# Shaping a minibinder for the ATP synthase epsilon chain

The target is the ATP synthase epsilon chain of *Acinetobacter baumannii*.

Target sequence: MATMQCDVVSVKESLYSGAVTMLIAKGAGGELGILPGHAPLVTLLQLGPIRVLLENGTEEIVYVSGGVLEVQPHVVTVLADTAIRADNLDEAAILEARKNAEQLLANQKSDLDSAAALAALAETAAQLETIRKIKNRAQ

Starting binder: MKYNIKGYTVEIVRDDDHKIVMLVVRVKDPKEIAEVQKAIKDLFEMYKIMYPEYKVVKTFTQPGAPAN

Predicted structure:
């Protein structure tokens, strides 16, 4: 059962460090599955969940708001701008942020306000997707 | 199941326990990864439609990695 070292770090802290059997992340070209022995790769990360699968069959999920994925054959590193373990996401706060962004979009007064509102909608959508993966952990 | 697309062999590997479908492609040079992702885009999207409850991902290996 092959493993690789996985580190998920943000500017503030380490969110995960340990041996994993697979990492799933959204790279610039779409979803990637990183296994031990994967070809070297550096890519920007899209908003969303990072899934790491452990040798015992469980998984850890970390939401990232962006960053860089660096892959070597036996080490994978996520360097995130911001990151939070999915268990610590606050759904009520995220739904409030989405509502505020929708109100900004409805009342838009400039292209800058629209861009900020759309960015907030994208982030809250990715955070909600991450929460739903935790609630739907079956199998 | 294997496909040949623009000279790349794409092997489909399923992990039903974690509901993952991998499109595994062997590359000689990591710089080819961007080109391969473009080349297999239609196949990748087809598998997302065929397996809507699975996470479909791309995986890139190098020669000398576990081929046997």
């Amino acid at each position: 059962m092959a493993t690789m070292q996985c580190d998920v770090v943000s500017v503030k802290e380490s969110l995960y460090s340990g041996a994993v059997t697979m990492l799933i992340a959204k790279g610039a070209g779409g979803e990637l599955g990183i296994l031990p022995g994967h070809a070297p790769l550096v890519t920007l990360l899209q908003l969303g969940p990072i899934r790491v699968l452990l040798e015992n069959g469980t998984e850890e999920i970390v939401y990232v708001s962006g960053g860089v994925l660096e892959v070597q054959p036996h080490v994978v590193t996520v360097l995130a701008d911001t990151a939070i373990r999915a268990d610590n996401l606050d759904e009520a706060a995220i739904l409030e942020a989405r509502k505020n962004a929708e109100q900004l979009l409805a009342n838009q007064k400039s292209d800058l306000d629209s861009a900020a509102a759309l960015a907030a909608l994208a982030e809250t959508a990715a955070q909600l997707e991450t929460i739903r993966k935790i609630k739907n952990r079956a199998q | 199941m294997k496909y040949n697309i623009k000279g790349y062999t794409v092997e489909i590997v399923r992990d039903d326990d974690h509901k993952i479908v991998m499109l595994v492609v062997r590359v000689k040079d990591p710089k080819e990864i961007a080109e391969v992702q473009k080349a297999i885009k239609d196949l990748f999207e087809m598998y997302k439609i065929m397996y809507p409850e699975y996470k479909v991902v791309k995986t890139f290996t190098q020669p000398g990695a576990p081929a046997n």

All structures and binding changes described here are computational predictions, not experimental observations.

## The binder's loop near position 18 and its pairing strand

The first step changes binder aspartate 16 to threonine, and the modelled interface deteriorates. Neither residue keeps steady contact with the target. Nearby, however, binder His18 lets go of target Leu53 and Gly57, so the mutation may act indirectly by reshaping their shared loop. The starting design remains the baseline, the best design so far, on which each step builds.

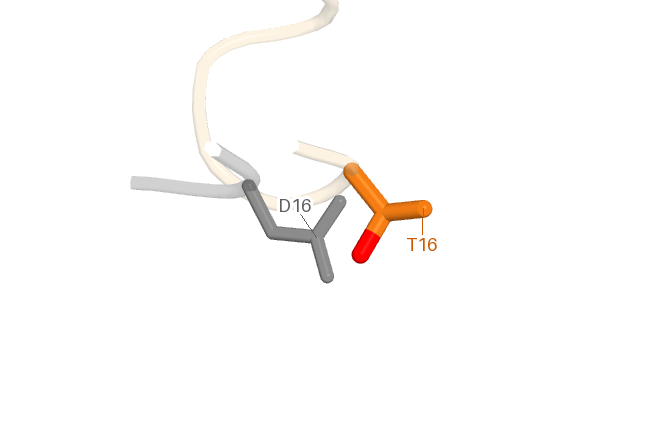
Aspartate 16 to threonine, with the old side chain gray and the new one orange; target residues, blue in close-ups, are too distant to appear here. Dashes in these pictures mark polar contacts in a single prediction; the description keeps to bonds found in a majority of the models.

Combining histidine 18 to glutamine, isoleucine 20 to leucine and phenylalanine 60 to leucine gives a large predicted loss. In the baseline, His18 meets target Leu53 and Gly57, Ile20 meets target Met22 and Ile24, and Phe60 lies against target Leu32 and His38. The variant cannot be placed reliably, and no single mutation can be blamed.

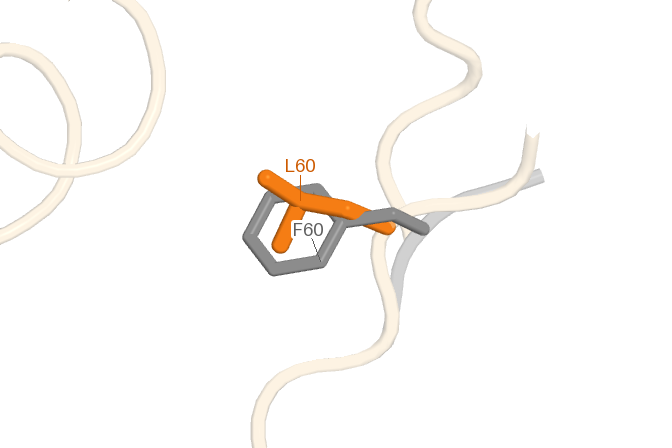
Phenylalanine 60 to leucine, with the old binder overlaid on the new pose and no target residue near enough to draw.

Changing valine 57 to tyrosine makes a far poorer predicted binder. Valine, on the binder strand that pairs with the target backbone, fits against target Glu31, Leu32 and Gly33. With tyrosine the binding arrangement becomes uncertain, perhaps because the ring is too bulky.

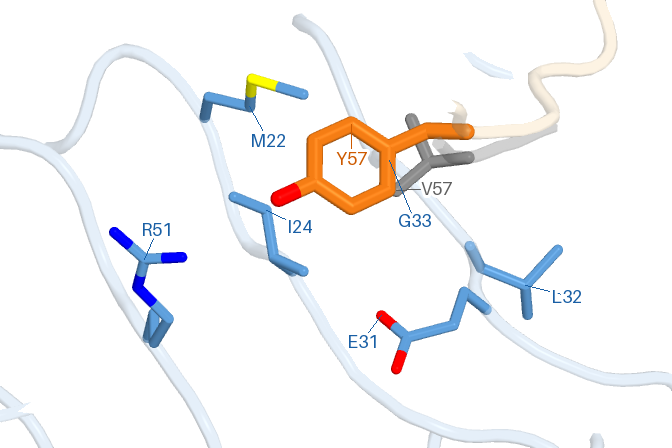
Valine 57 to tyrosine, among target Met22, Ile24, Glu31, Leu32, Gly33 and Arg51.

On its own, histidine 18 to glutamine is predicted to destabilize the complex. Histidine rests on target Leu53 and hydrogen-bonds to the Gly57 backbone. A flexible amide may replace the ring poorly, although this variant's placement is too uncertain to tell.

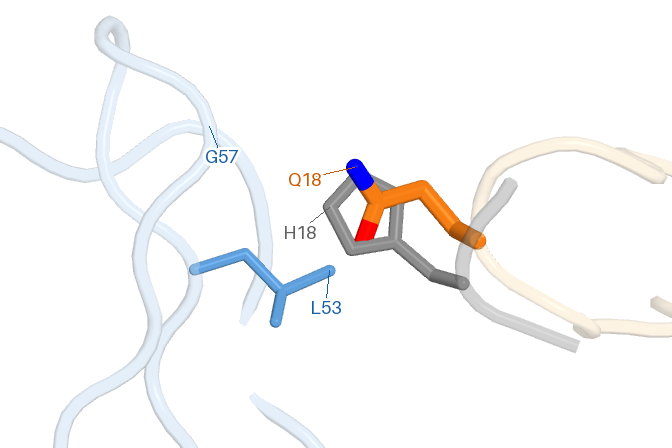
Histidine 18 to glutamine, beside target Leu53 and Gly57.

## Around target Gly29 and Glu31

Lysine 58 to threonine brings a predicted gain and becomes the baseline. Backbone pairing with target Glu31 and Gly33 survives, while a hydrogen bond to Gly29 disappears and binder Met22 leaves target Leu35. These contacts do not explain the gain, but threonine's preference for strands might.

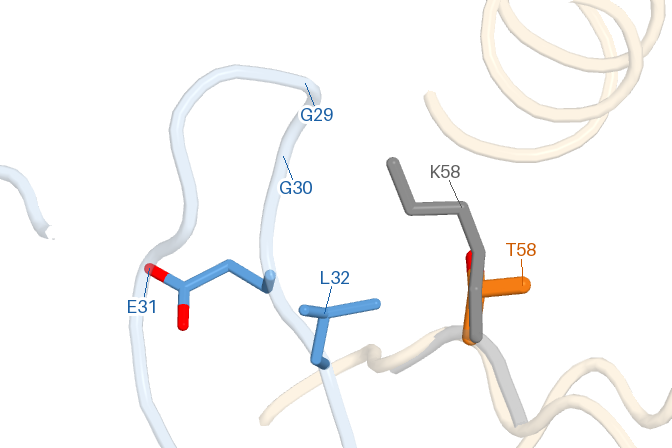
Lysine 58 to threonine, alongside target Gly29, Gly30, Glu31 and Leu32.

With glutamine 37 to asparagine, the modelled interface deteriorates. Glutamine extends from the binder helix to lie against target Gly29. Asparagine, one methylene shorter, only grazes it, which suggests that reach matters here.

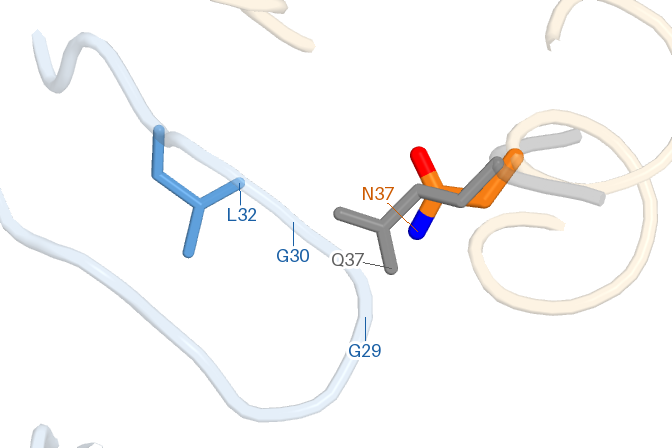
Glutamine 37 to asparagine, near target Gly29, Gly30 and Leu32.

The next step joins phenylalanine 44 to tyrosine, lysine 55 to threonine and threonine 58 to glutamine, and yields a far better predicted binder. On the binder helix, Tyr44 trades phenylalanine's packing against target Glu31 for contact with Gly30 and a hydrogen bond to the Glu31 backbone. Gln58 restores the bond to target Gly29.

Binder Lys55 forms a salt bridge with target Glu31 but sits near the positive Lys133. Neutral Thr55 touches Glu31 and hydrogen-bonds to target Arg51 and Lys133, plausibly relieving repulsion. The credit belongs to the combination, and all three mutations enter the baseline.

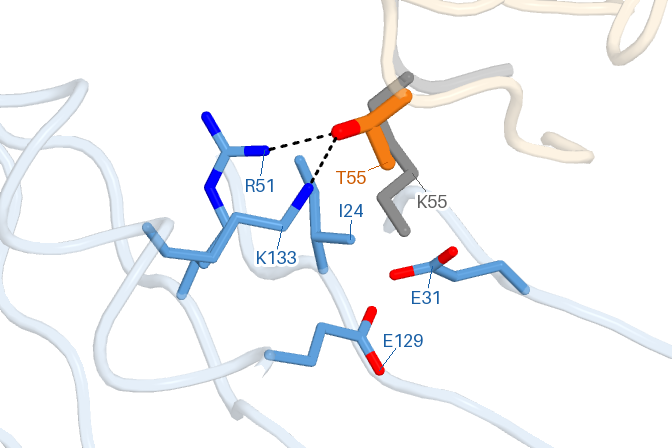
Lysine 55 to threonine, with target Ile24, Glu31, Arg51, Glu129 and Lys133.

## Around target Arg51

Together, histidine 18 to phenylalanine, valine 27 to isoleucine and threonine 59 to isoleucine produce a predicted loss. Ile27 makes fuller contact with target Ala39, but Phe18 and Ile59 give up hydrogen bonds to the backbones of target Gly57 and Gly33, respectively. Nonpolar packing may not repay those bonds, though the individual effects cannot be separated.

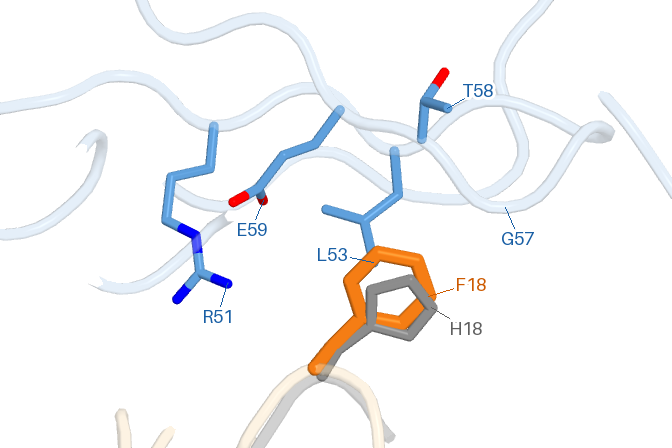
Histidine 18 to phenylalanine, near target Arg51, Leu53, Gly57, Thr58 and Glu59.

Threonine 55 to glutamate is predicted to destabilize the complex. Salt bridges replace the hydrogen bonds to target Arg51 and Lys133, but the new carboxylate also lies near target Glu31. Either charge at position 55 thus meets a like charge, which may be why a neutral residue suits this patch.

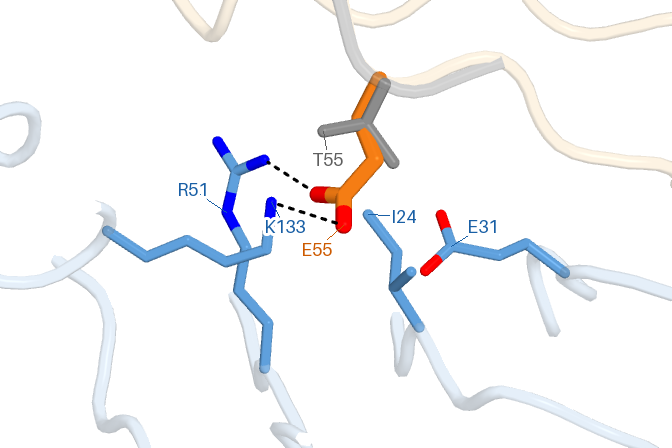
Threonine 55 to glutamate, among target Ile24, Glu31, Arg51 and Lys133.

## Along the target from Leu32 to Leu41

Phenylalanine 60 to glutamine causes a large predicted loss. The backbone hydrogen bonds to target His38 and Ala39 persist, as does contact with His38, but contact with Leu32 vanishes. A polar amide probably cannot cover that leucine as an aromatic ring does.

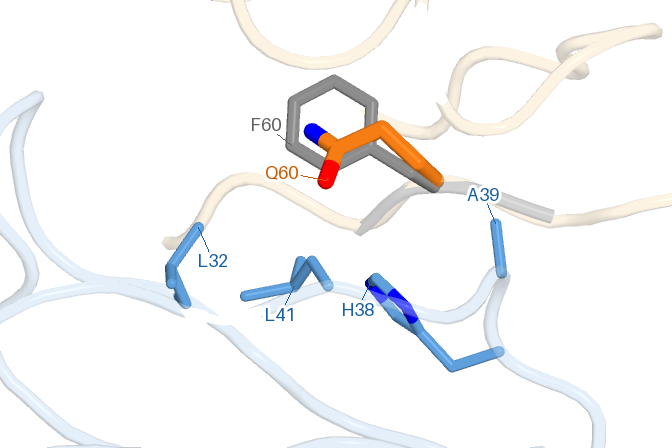
Phenylalanine 60 to glutamine, with target Leu32, His38, Ala39 and Leu41.

On changing threonine 59 to lysine, the modelled interface deteriorates sharply. Lysine still touches target Leu35 and reaches His38, but the hydrogen bond to the Gly33 backbone is gone. Binder His18 also loses its hydrogen bonds. Like the earlier isoleucine, lysine lacks the short hydroxyl side chain that seems to secure this strand.

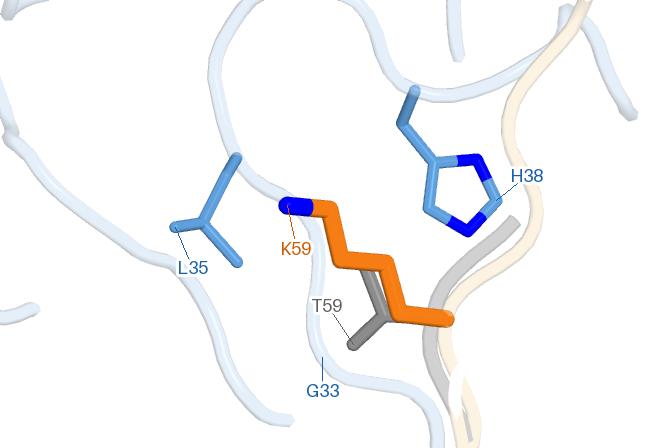
Threonine 59 to lysine, beside target Gly33, Leu35 and His38.

Valine 57 to serine gives a poorer predicted binder. In this baseline valine contacts target Ile24, Glu31, Leu32 and Gly33, whereas serine keeps only Leu32. Taken with the tyrosine result, this suggests a site that needs filling by a compact nonpolar group.

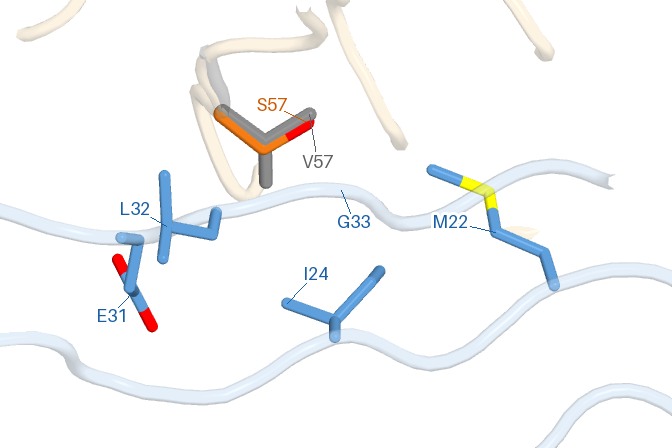
Valine 57 to serine, among target Met22, Ile24, Glu31, Leu32 and Gly33.

Isoleucine 33 to phenylalanine is predicted to destabilize the complex greatly. This helix position keeps contact with target Leu41 and adds His38, but binder Pro30 separates from target Pro40, and hydrogen bonds to target Arg51 and Lys133 are lost elsewhere. The larger ring may shift how the binder sits.

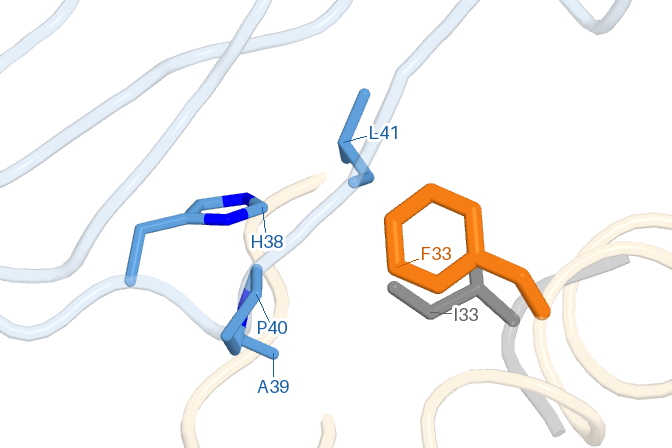
Isoleucine 33 to phenylalanine, facing target His38, Ala39, Pro40 and Leu41.

## The target loops at Gly30 and Gly37

A step combining isoleucine 20 to leucine, tyrosine 44 to serine and glutamine 58 to serine leaves predicted binding about the same, and the baseline stays. Leu20 preserves contact with target Met22 and Ile24. Ser44 has no lasting target contact, while Ser58 keeps its backbone pairing and bonds to the backbone of target Glu31 instead of Gly29. These positions may be tolerant, or their effects may cancel.

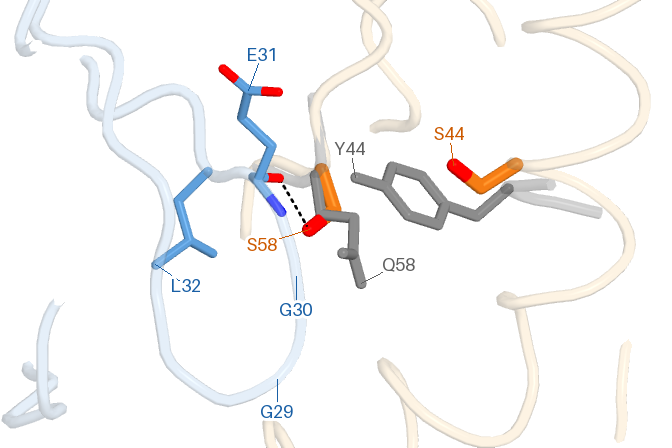
Glutamine 58 to serine and tyrosine 44 to serine, near target Gly29, Gly30, Glu31 and Leu32.

With threonine 61 to leucine, the modelled interface improves, and the mutation joins the baseline. Threonine only brushes target Gly37 and Ala39, whereas leucine settles against Leu35. Binder Gln62 leaves target Ala39 to pair with the Gly37 backbone and touch Pro73, and binder Ala65 also meets Gly37. Both the hydrophobic contact and the rearranged tail may contribute.

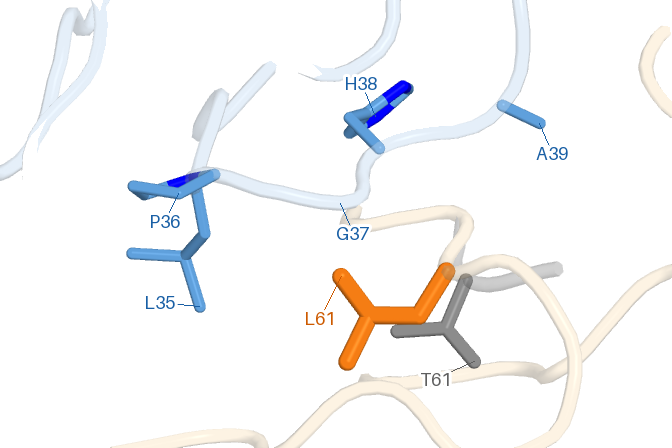
Threonine 61 to leucine, alongside target Leu35, Pro36, Gly37, His38 and Ala39.

Returning tyrosine 44 to phenylalanine brings no clear predicted gain or loss, so tyrosine stays. The ring moves from target Gly30 to Glu31 and loses its hydrogen bond, while binder Lys48 gains a salt bridge with Glu31. The hydroxyl appears dispensable, or its loss is compensated.

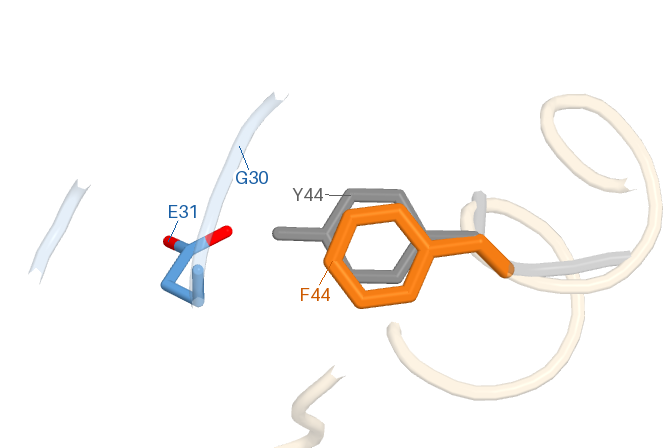
Tyrosine 44 to phenylalanine, beside target Gly30 and Glu31.

After phenylalanine 60 to tyrosine, the modelled interface is about as good as before, and the baseline keeps phenylalanine. Tyrosine retains the backbone bonds and lies against both target Leu32 and His38, supporting the inference that the aromatic ring is what matters.

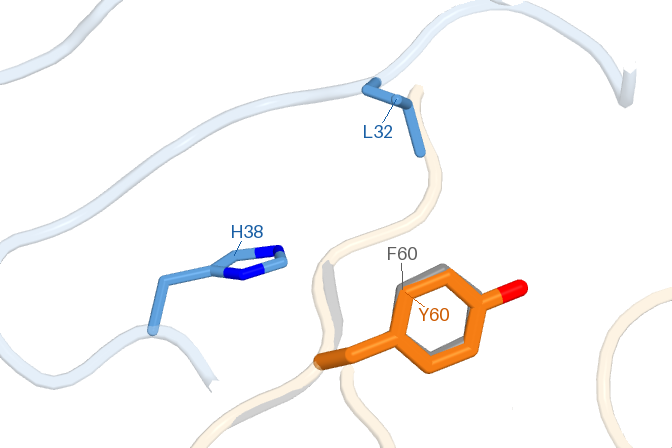
Phenylalanine 60 to tyrosine, with target Leu32 and His38.

## The interface as a whole

The best design carries Tyr44, Thr55, Gln58 and Leu61. It is a far better predicted binder than the start, and its interface is modelled with confidence.

Final binder: MKYNIKGYTVEIVRDDDHKIVMLVVRVKDPKEIAEVQKAIKDLYEMYKIMYPEYTVVQTFLQPGAPAN

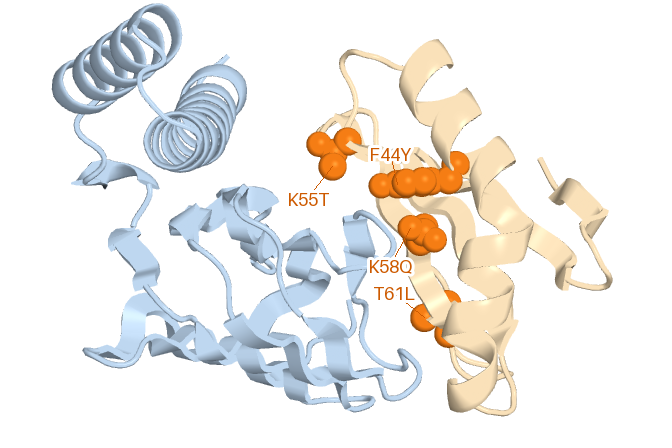
The final complex, with the target pale blue, the binder pale orange and side chains that differ from the start as orange spheres.

The predictions favor a binder strand whose backbone pairs with target Glu31, Gly33 and Ala39. Along it, they prefer a small neutral polar residue at binder position 55, compact nonpolar valine at 57, threonine's hydroxyl at 59, an aromatic ring at 60 and leucine at 61. Around the strand, they favor histidine at 18, isoleucine at 33 and glutamine's reach at 37. Positions 20, 44 and 58 appear more permissive, although lysine at 58 fares worse than threonine.

The predictions argue against charge at 55, bulky rings at 33 or 57, small or flexible polar replacements at 57 or 60, and giving up the hydrogen bonds from 18 and 59 to the target backbone. They also favor keeping binder Asp16, even though it makes no steady contact with the target.